A nanobody against a mycobacterial cupin domain protein

The starting design is a nanobody of 113 residues that lays its three CDR loops and part of its framework across the beta strands of a cupin domain-containing protein from Mycobacteriaceae. Nothing here is measured in a laboratory: structures and outcomes alike are computed.

Target: MLLAGPASATPGTGVQVETLSKNTVNGVDYIVTQITVAPGGGTGWHYHPGEVFGFIKEGTMTHYGPNCLVDDVFATGVPVKEGVGPGFVHNGRNEGSTPLVMEVVYINPVGTPLSVEVPEPENCTIP

Starting design: EVQLVESGGGVVQPGGSLRLSCVASRIISDFSFFAWYRQTPGNQRDWLATIFGPDIIYYADSVKGRFTVSRDNAKNTVYLQMNSLRPEDTALYYCRDFFSDYWGQGTLVTVSS

Structure prediction before any mutation:
Amino acid sequence: MLLAGPASATPGTGVQVETLSKNTVNGVDYIVTQITVAPGGGTGWHYHPGEVFGFIKEGTMTHYGPNCLVDDVFATGVPVKEGVGPGFVHNGRNEGSTPLVMEVVYINPVGTPLSVEVPEPENCTIP
Amino acid sequence: EVQLVESGGGVVQPGGSLRLSCVASRIISDFSFFAWYRQTPGNQRDWLATIFGPDIIYYADSVKGRFTVSRDNAKNTVYLQMNSLRPEDTALYYCRDFFSDYWGQGTLVTVSS
């Protein structure tokens, strides 16, 4: 039962997260983070139960969709809008040689996680 | 449907200043996420500045120190103060509301002698 379960879905590799602000209004969390991904690192496979908006402050994010293919590449200054729910599994990786820095805004119902880690897609070698 | 209306563009000499306004049709707050962009014909829109919250503000290197973004929540308005303008700042300027993914029609800035 637990052979391919949550223990294989780590939060990512080379990732540091700093919470810049957190406010709760009418049962909704408004959370701003700065996420730094070292060269060769990545966020891991996950989806978001709430709205997520991002902005690439430094570097470039290679964005992988649920079919294990790159579906977008976000350069410095480019905004990111993620899909909501388990149908929008993705992995953001730093395939460059310098740090990737993202500013991320979560608009999330109180009591739900900011992201839900999932196993990598079938026949996918992207960690 | 959210609408954004940019204004304040015009013709100004090099070294001059202009203040652009972006009025939103929805109530904005300290948690609103806005950015300014500009575009010249035949080119992609260039990101200039982003504001989220009262103290989370970022600028592109090309405008850092010359442009200042600010917000007045009571007026549902985001501003771009542009100082020390150069001919290369001539462009159509847009604001963007990231939560509604909406663009306005823009406001034209022309810097020429």

Residues are numbered sequentially along each chain, without an antibody scheme. The binder's side of the interface is largely aromatic. In CDR1, Phe31 and Phe33 meet target Tyr30 and Phe53, while framework Trp47 covers target Phe55 and Gly77. CDR2 sets Phe52, Ile56 and Tyr58 against the strands bearing target Val32, Lys57, Glu103 and Val105. In CDR3, Phe98 and Phe99 rest on target Pro79 and Phe53. Each variant is made from, and compared with, the best design so far, called the working design.

The first swap, R96Y, replaces an arginine at the base of CDR3 that only grazes target Pro79. It would seem to leave predicted affinity much higher, and it enters the working design. Tyr96 lies against the proline, while binder Thr50 gains contact with target Phe55 and binder Phe98 with target Gly54. Aromatic rings pair well with proline, which probably helps seat this part of the binder.

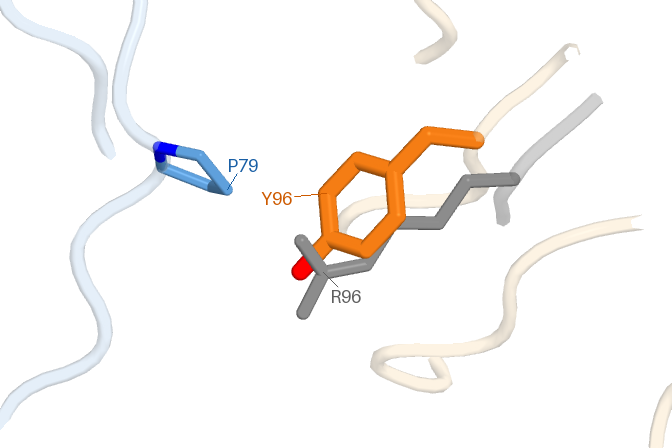
R96Y beside target Pro79, with the old side chain gray, the new one orange and target residues blue. Each close-up shows one of several predicted models, with close polar atoms joined by dashes; the description keeps to bonds found in a majority of the models.

F98T puts a small polar residue in place of the CDR3 ring that spans target Gly54, Phe55 and Pro79. The binder is predicted to be far looser, and Phe98 stays. The variant has no reliable modelled placement on the target. Glycine leaves room for a broad side chain to approach the strand, and threonine is probably too small to fill it.

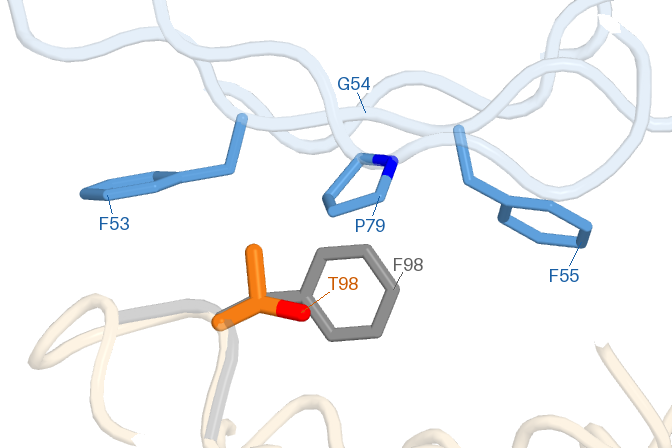
F98T laid onto the earlier design's pose, with target Phe53, Gly54, Phe55 and Pro79.

F98L+F99Y changes the same ring together with its neighbour, which touches target Phe53 and Ile107. The predicted effect on binding is negative, and neither swap is kept. Leu98 contacts target Phe53 and Gly54 but lets go of Phe55 and Pro79. Tyr99 retains the old contacts and hydrogen bonds to target Glu51 and, through the backbone, Lys81. The lost coverage may outweigh these bonds, though the pair cannot separate the effects.

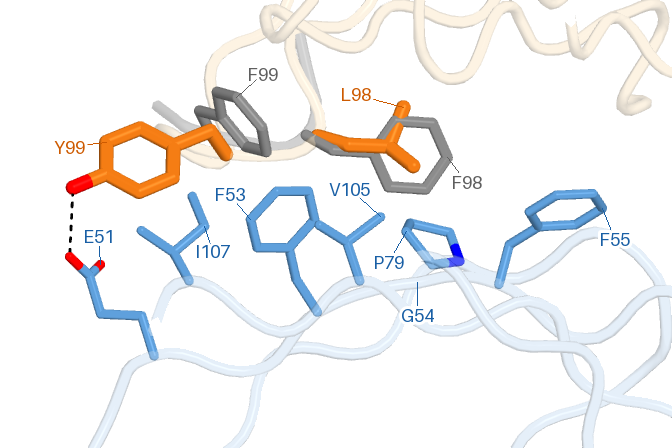
F98L+F99Y among target Glu51, Phe53, Gly54, Phe55, Pro79 and Ile107.

F52H alters a CDR2 ring lying against target Phe55, Glu103 and Val105. In terms of predicted binding, the variant is on par with the working design, which keeps Phe52. His52 holds on to Val105 and takes up target Val32 in place of the other two. A smaller, more polar ring apparently covers enough of this patch.

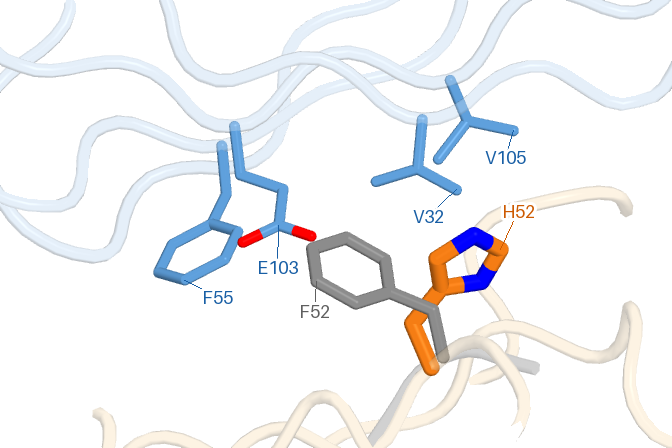
F52H with target Val32, Phe55, Glu103 and Val105.

F52D places a carboxylate among the same neighbours of Phe52. Its computed binding is judged far worse, and the swap is dropped. Asp52 loses the ring's packing and sits close to the like charge of target Glu103, while binder Ile56 parts from target Val32. Repulsion and uncovered nonpolar surface probably both contribute.

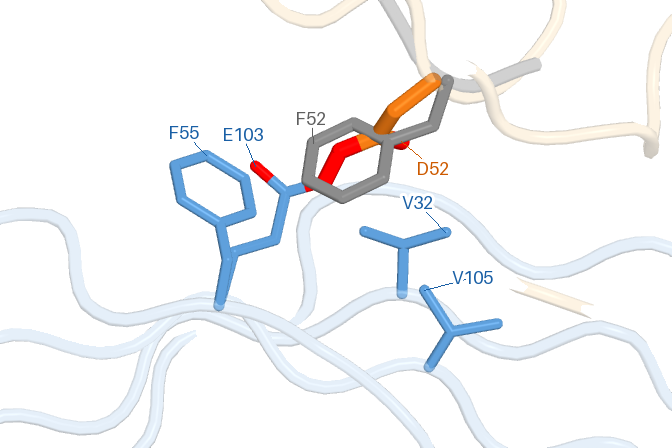
F52D with target Val32, Phe55, Glu103 and Val105.

Y58R replaces a CDR2 tyrosine that touches target Phe55 and Lys57 and hydrogen bonds to target Glu103. It is predicted to make a much tighter binder and is carried forward. Arg58 forms a salt bridge with Glu103, which seems to outweigh the nearby positive charge of Lys57. Other contacts may share in the gain: binder Phe33 reaches target Tyr30, and binder Asp55 touches target Ser21 and hydrogen bonds to Asn23.

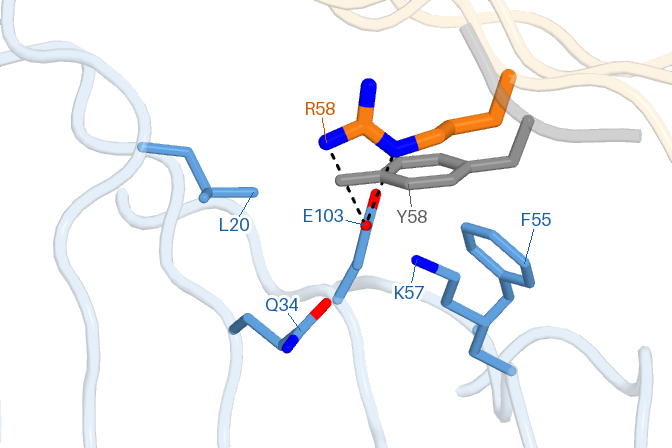
Y58R with target Phe55, Lys57 and Glu103.

S29F adds a ring at a CDR1 position with no lasting target contact. Predicted affinity comes out lower, so Ser29 remains. Phe29 reaches target Tyr30, and a few nonpolar contacts appear elsewhere, but binder Phe33 loses Tyr30 and binder Asp55 loses target Ser21 and Asn23. The added ring seems to shift the binder at the expense of more useful contacts.

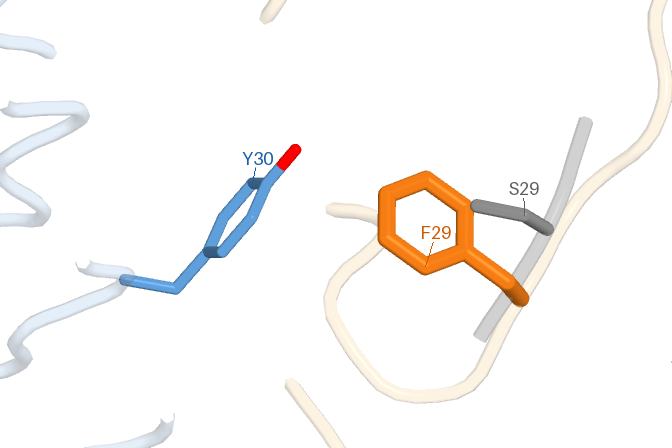
S29F beside target Tyr30.

F31V shrinks the CDR1 side chain that bridges target Asn23, Val25 and Tyr30. The binder is expected to be far looser, and Phe31 is retained. Val31 reaches only Tyr30. Although binder Phe52 and Ile56 each pick up a contact, binder Phe33 again loses target Tyr30 and binder Asp55 loses its partners. The full ring probably steadies this whole edge of the interface.

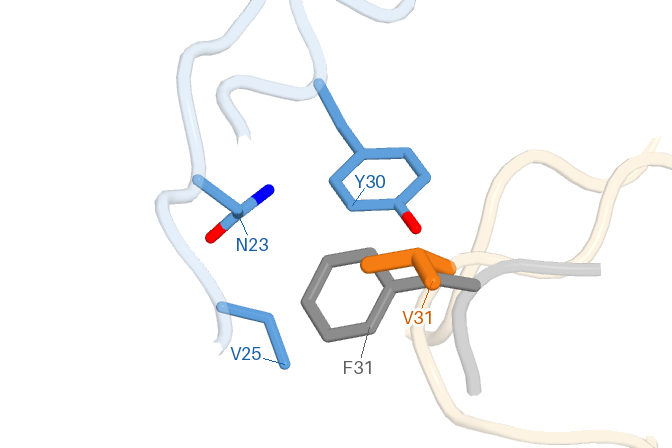
F31V with target Asn23, Val25 and Tyr30.

F52W enlarges the ring that now touches target Gly54, Phe55, Glu103 and Val105. The predicted effect is neutral, and the working design is unchanged. Trp52 exchanges Gly54 for target Val32 and hydrogen bonds to Glu103. Elsewhere gains and losses appear to cancel, the losses including binder Phe33's contact with target Phe53. Together with histidine, this suggests that the position accepts rings of several sizes.

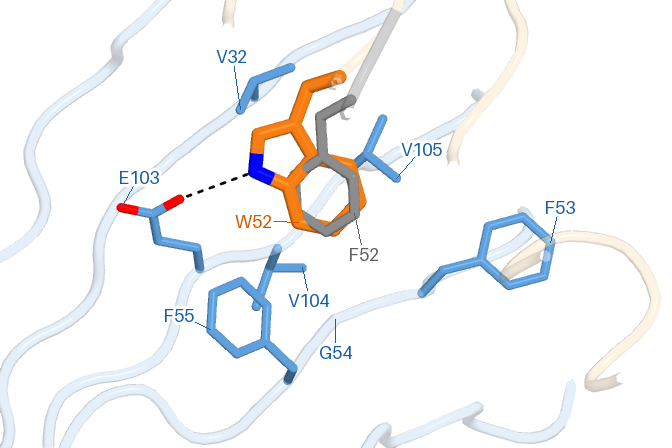
F52W with target Val32, Gly54, Phe55, Glu103 and Val105.

D55T changes the CDR2 aspartate that touches target Ser21 and hydrogen bonds to Asn23. For binding the target, the variant is predicted to be far inferior and is set aside. Thr55 makes no stable contact, and the distant backbone bond from binder Phe99 to target Lys81 also disappears. Threonine probably lacks the reach and hydrogen bonding geometry of the carboxylate.

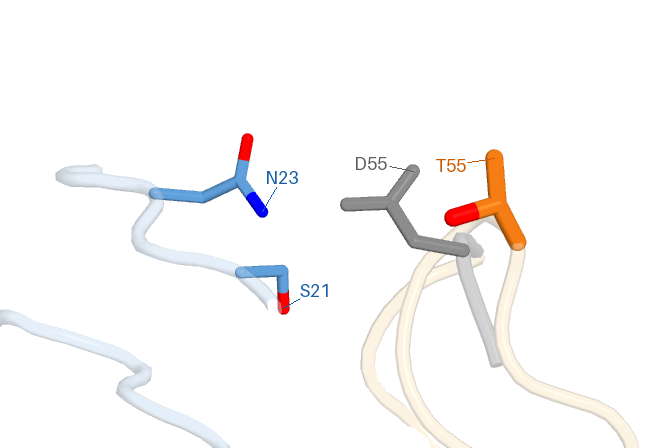
D55T with target Ser21 and Asn23.

F98L is now tested alone, on a ring that covers target Phe53, Gly54, Phe55 and Pro79. Its modelled binding is judged far worse, and Phe98 stays. Leu98 keeps only Phe53 and Pro79. CDR1 shifts too, with binder Phe31 leaving target Val25 and binder Phe33 trading target Tyr30 and Phe53 for Phe55. Since leucine and threonine both fall short, the site seems to need a broad, flat side chain, beyond mere hydrophobicity.

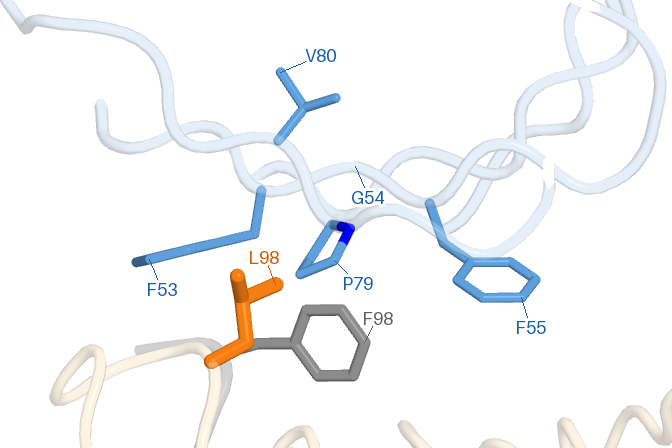
F98L with target Phe53, Gly54, Phe55 and Pro79.

F33G+F99E removes two rings. Binder Phe33 touches target Tyr30, Phe53 and Val105, while binder Phe99 touches target Glu51, Phe53 and Ile107. The pair is predicted to make a much looser binder and is discarded. Gly33 has no steady partner, Glu99 keeps only Phe53 and the backbone bond to target Lys81, and binder Phe31 and Phe52 also lose contacts. A cavity at 33 and an acid near target Glu51 are both plausible causes.

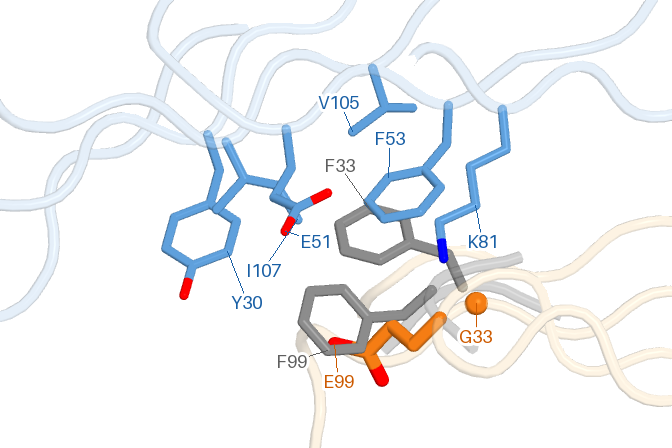
F33G+F99E with target Tyr30, Glu51, Phe53, Lys81, Val105 and Ile107.

F31I+Y96P replaces both the ring over target Asn23, Val25 and Tyr30 and the ring against target Pro79. It would seem to leave predicted affinity far lower, and neither swap is adopted. No trustworthy bound arrangement emerges. Isoleucine may fall short as valine does, and proline may distort the strand leading into CDR3, but their shares are unknown.

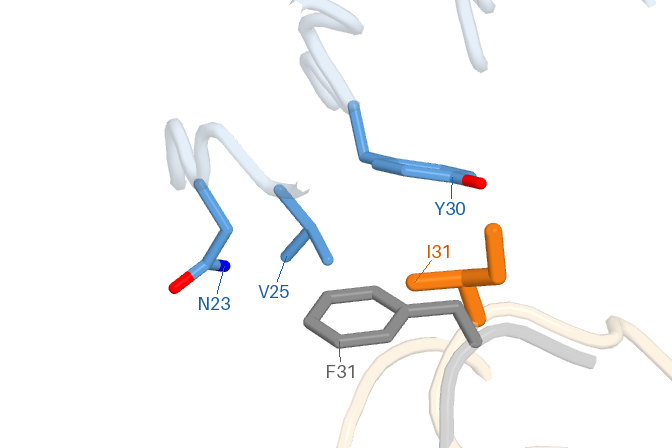
F31I from F31I+Y96P, laid onto the earlier design's pose, with target Asn23, Val25 and Tyr30.

Y96R restores the original arginine in place of the tyrosine against target Pro79. The binder is predicted to be much looser, so Tyr96 stays. This variant also cannot be placed with confidence. Even with Arg58 present, the interface appears to depend on the ring at 96.

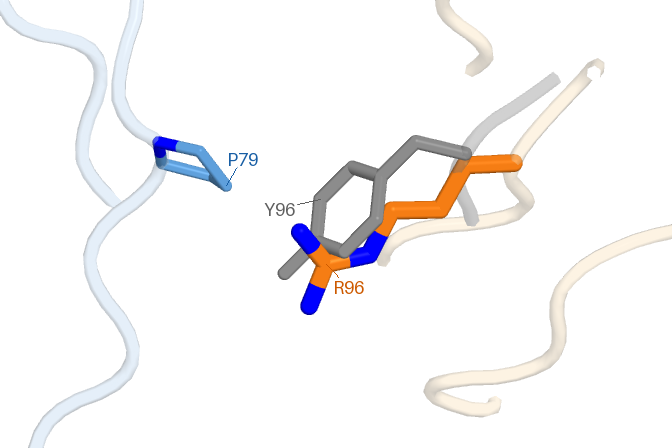
Y96R beside target Pro79.

F99R+S100Y changes two CDR3 residues: the phenylalanine against target Glu51, Phe53 and Ile107, and a serine that just brushes target Lys81. The predicted effect is positive, and both swaps join the working design. Arg99 preserves the ring's contacts and the backbone bond to Lys81 while adding a salt bridge to Glu51. Binder Arg58 also gains target Phe55. Tyr100 has no lasting contact, so the salt bridge is a plausible explanation, but neither swap is tested alone.

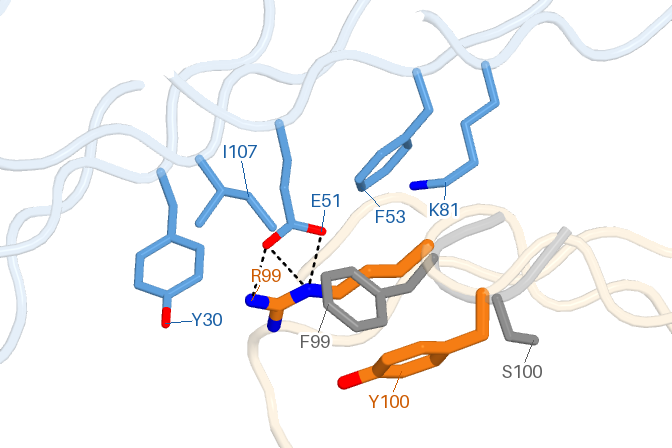
F99R+S100Y with target Glu51, Phe53, Lys81 and Ile107.

Y96L offers target Pro79 an aliphatic partner in place of the tyrosine. In predicted binding the variant is inferior to the working design and is not kept. Leu96 still touches the proline, though binder Arg58 loses target Phe55. The contacts explain little here; leucine may simply cover the proline less fully.

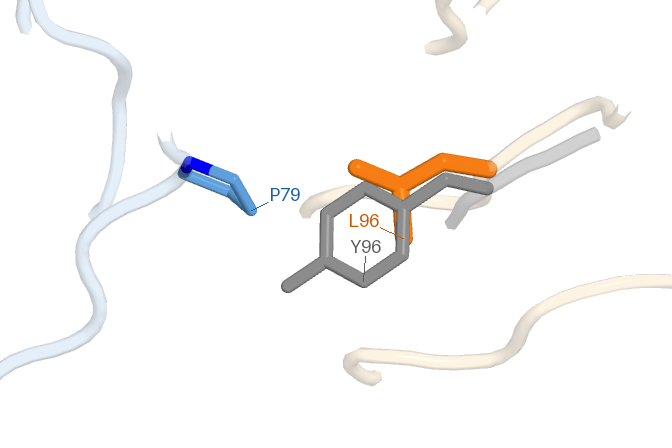
Y96L beside target Pro79.

Y96T gives the same position facing target Pro79 a short polar side chain. Computed binding is judged far worse, and Tyr96 remains. Thr96 makes no steady contact. In the binder's framework, Tyr37 loses its hydrogen bond to the backbone of target Gly77, and Trp47 leaves target Phe55, which binder Phe33 and Ile56 now touch. A bulky, largely nonpolar residue at 96 seems to help hold the framework in place.

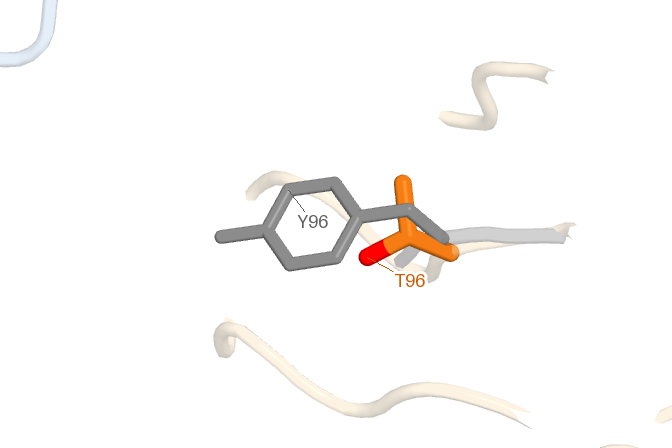
Y96T with the old binder laid onto the new pose and no target residue close enough to be drawn.

R58K substitutes another base for the arginine that touches target Phe55 and pairs with target Glu103. It is predicted to make the binder neither tighter nor looser, and Arg58 is retained. Lys58 loses Phe55 but keeps the salt bridge, while binder Phe52 gains target Val32. The positive charge appears to matter more than the group carrying it.

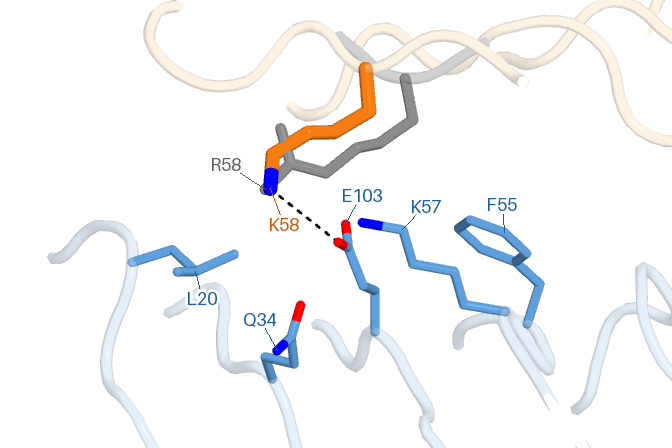
R58K with target Phe55, Lys57 and Glu103.

The best design overall carries Y58R+R96Y+F99R+S100Y. Its interface is modelled with confidence, and it is predicted to bind far better than the starting design.

Final design: EVQLVESGGGVVQPGGSLRLSCVASRIISDFSFFAWYRQTPGNQRDWLATIFGPDIIRYADSVKGRFTVSRDNAKNTVYLQMNSLRPEDTALYYCYDFRYDYWGQGTLVTVSS

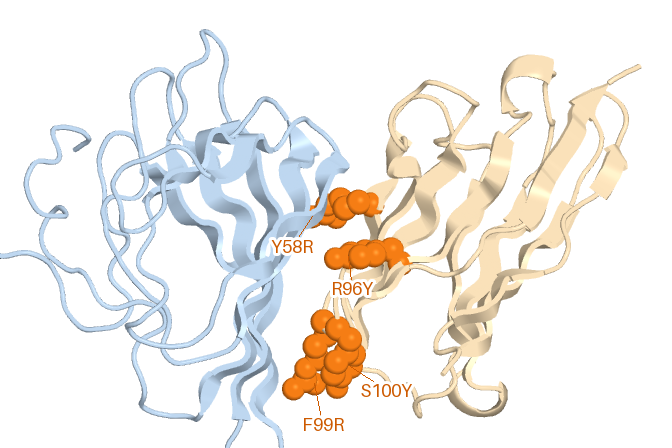
The final complex, with the target pale blue, the binder pale orange and the side chains that differ from the start as orange spheres.

Against this target, the predictions favor an aromatic core flanked by positive charges. They favor binder Phe98 across target Phe53, Gly54, Phe55 and Pro79, Tyr96 against Pro79, and Phe31 over target Asn23, Val25 and Tyr30. Binder Phe33, Tyr37 and Trp47 support this core in the model, although none is varied alone. Position 52 accepts phenylalanine, histidine or tryptophan. Around the core, the favored residues are arginine or lysine at 58 for target Glu103, aspartate at 55 for target Ser21 and Asn23, and arginine at 99 for target Glu51, the last tested only alongside Tyr100. The predictions disfavor smaller side chains at 31, 96 and 98, arginine at 96, threonine at 55, an acid at 52 beside target Glu103, and an added ring at 29.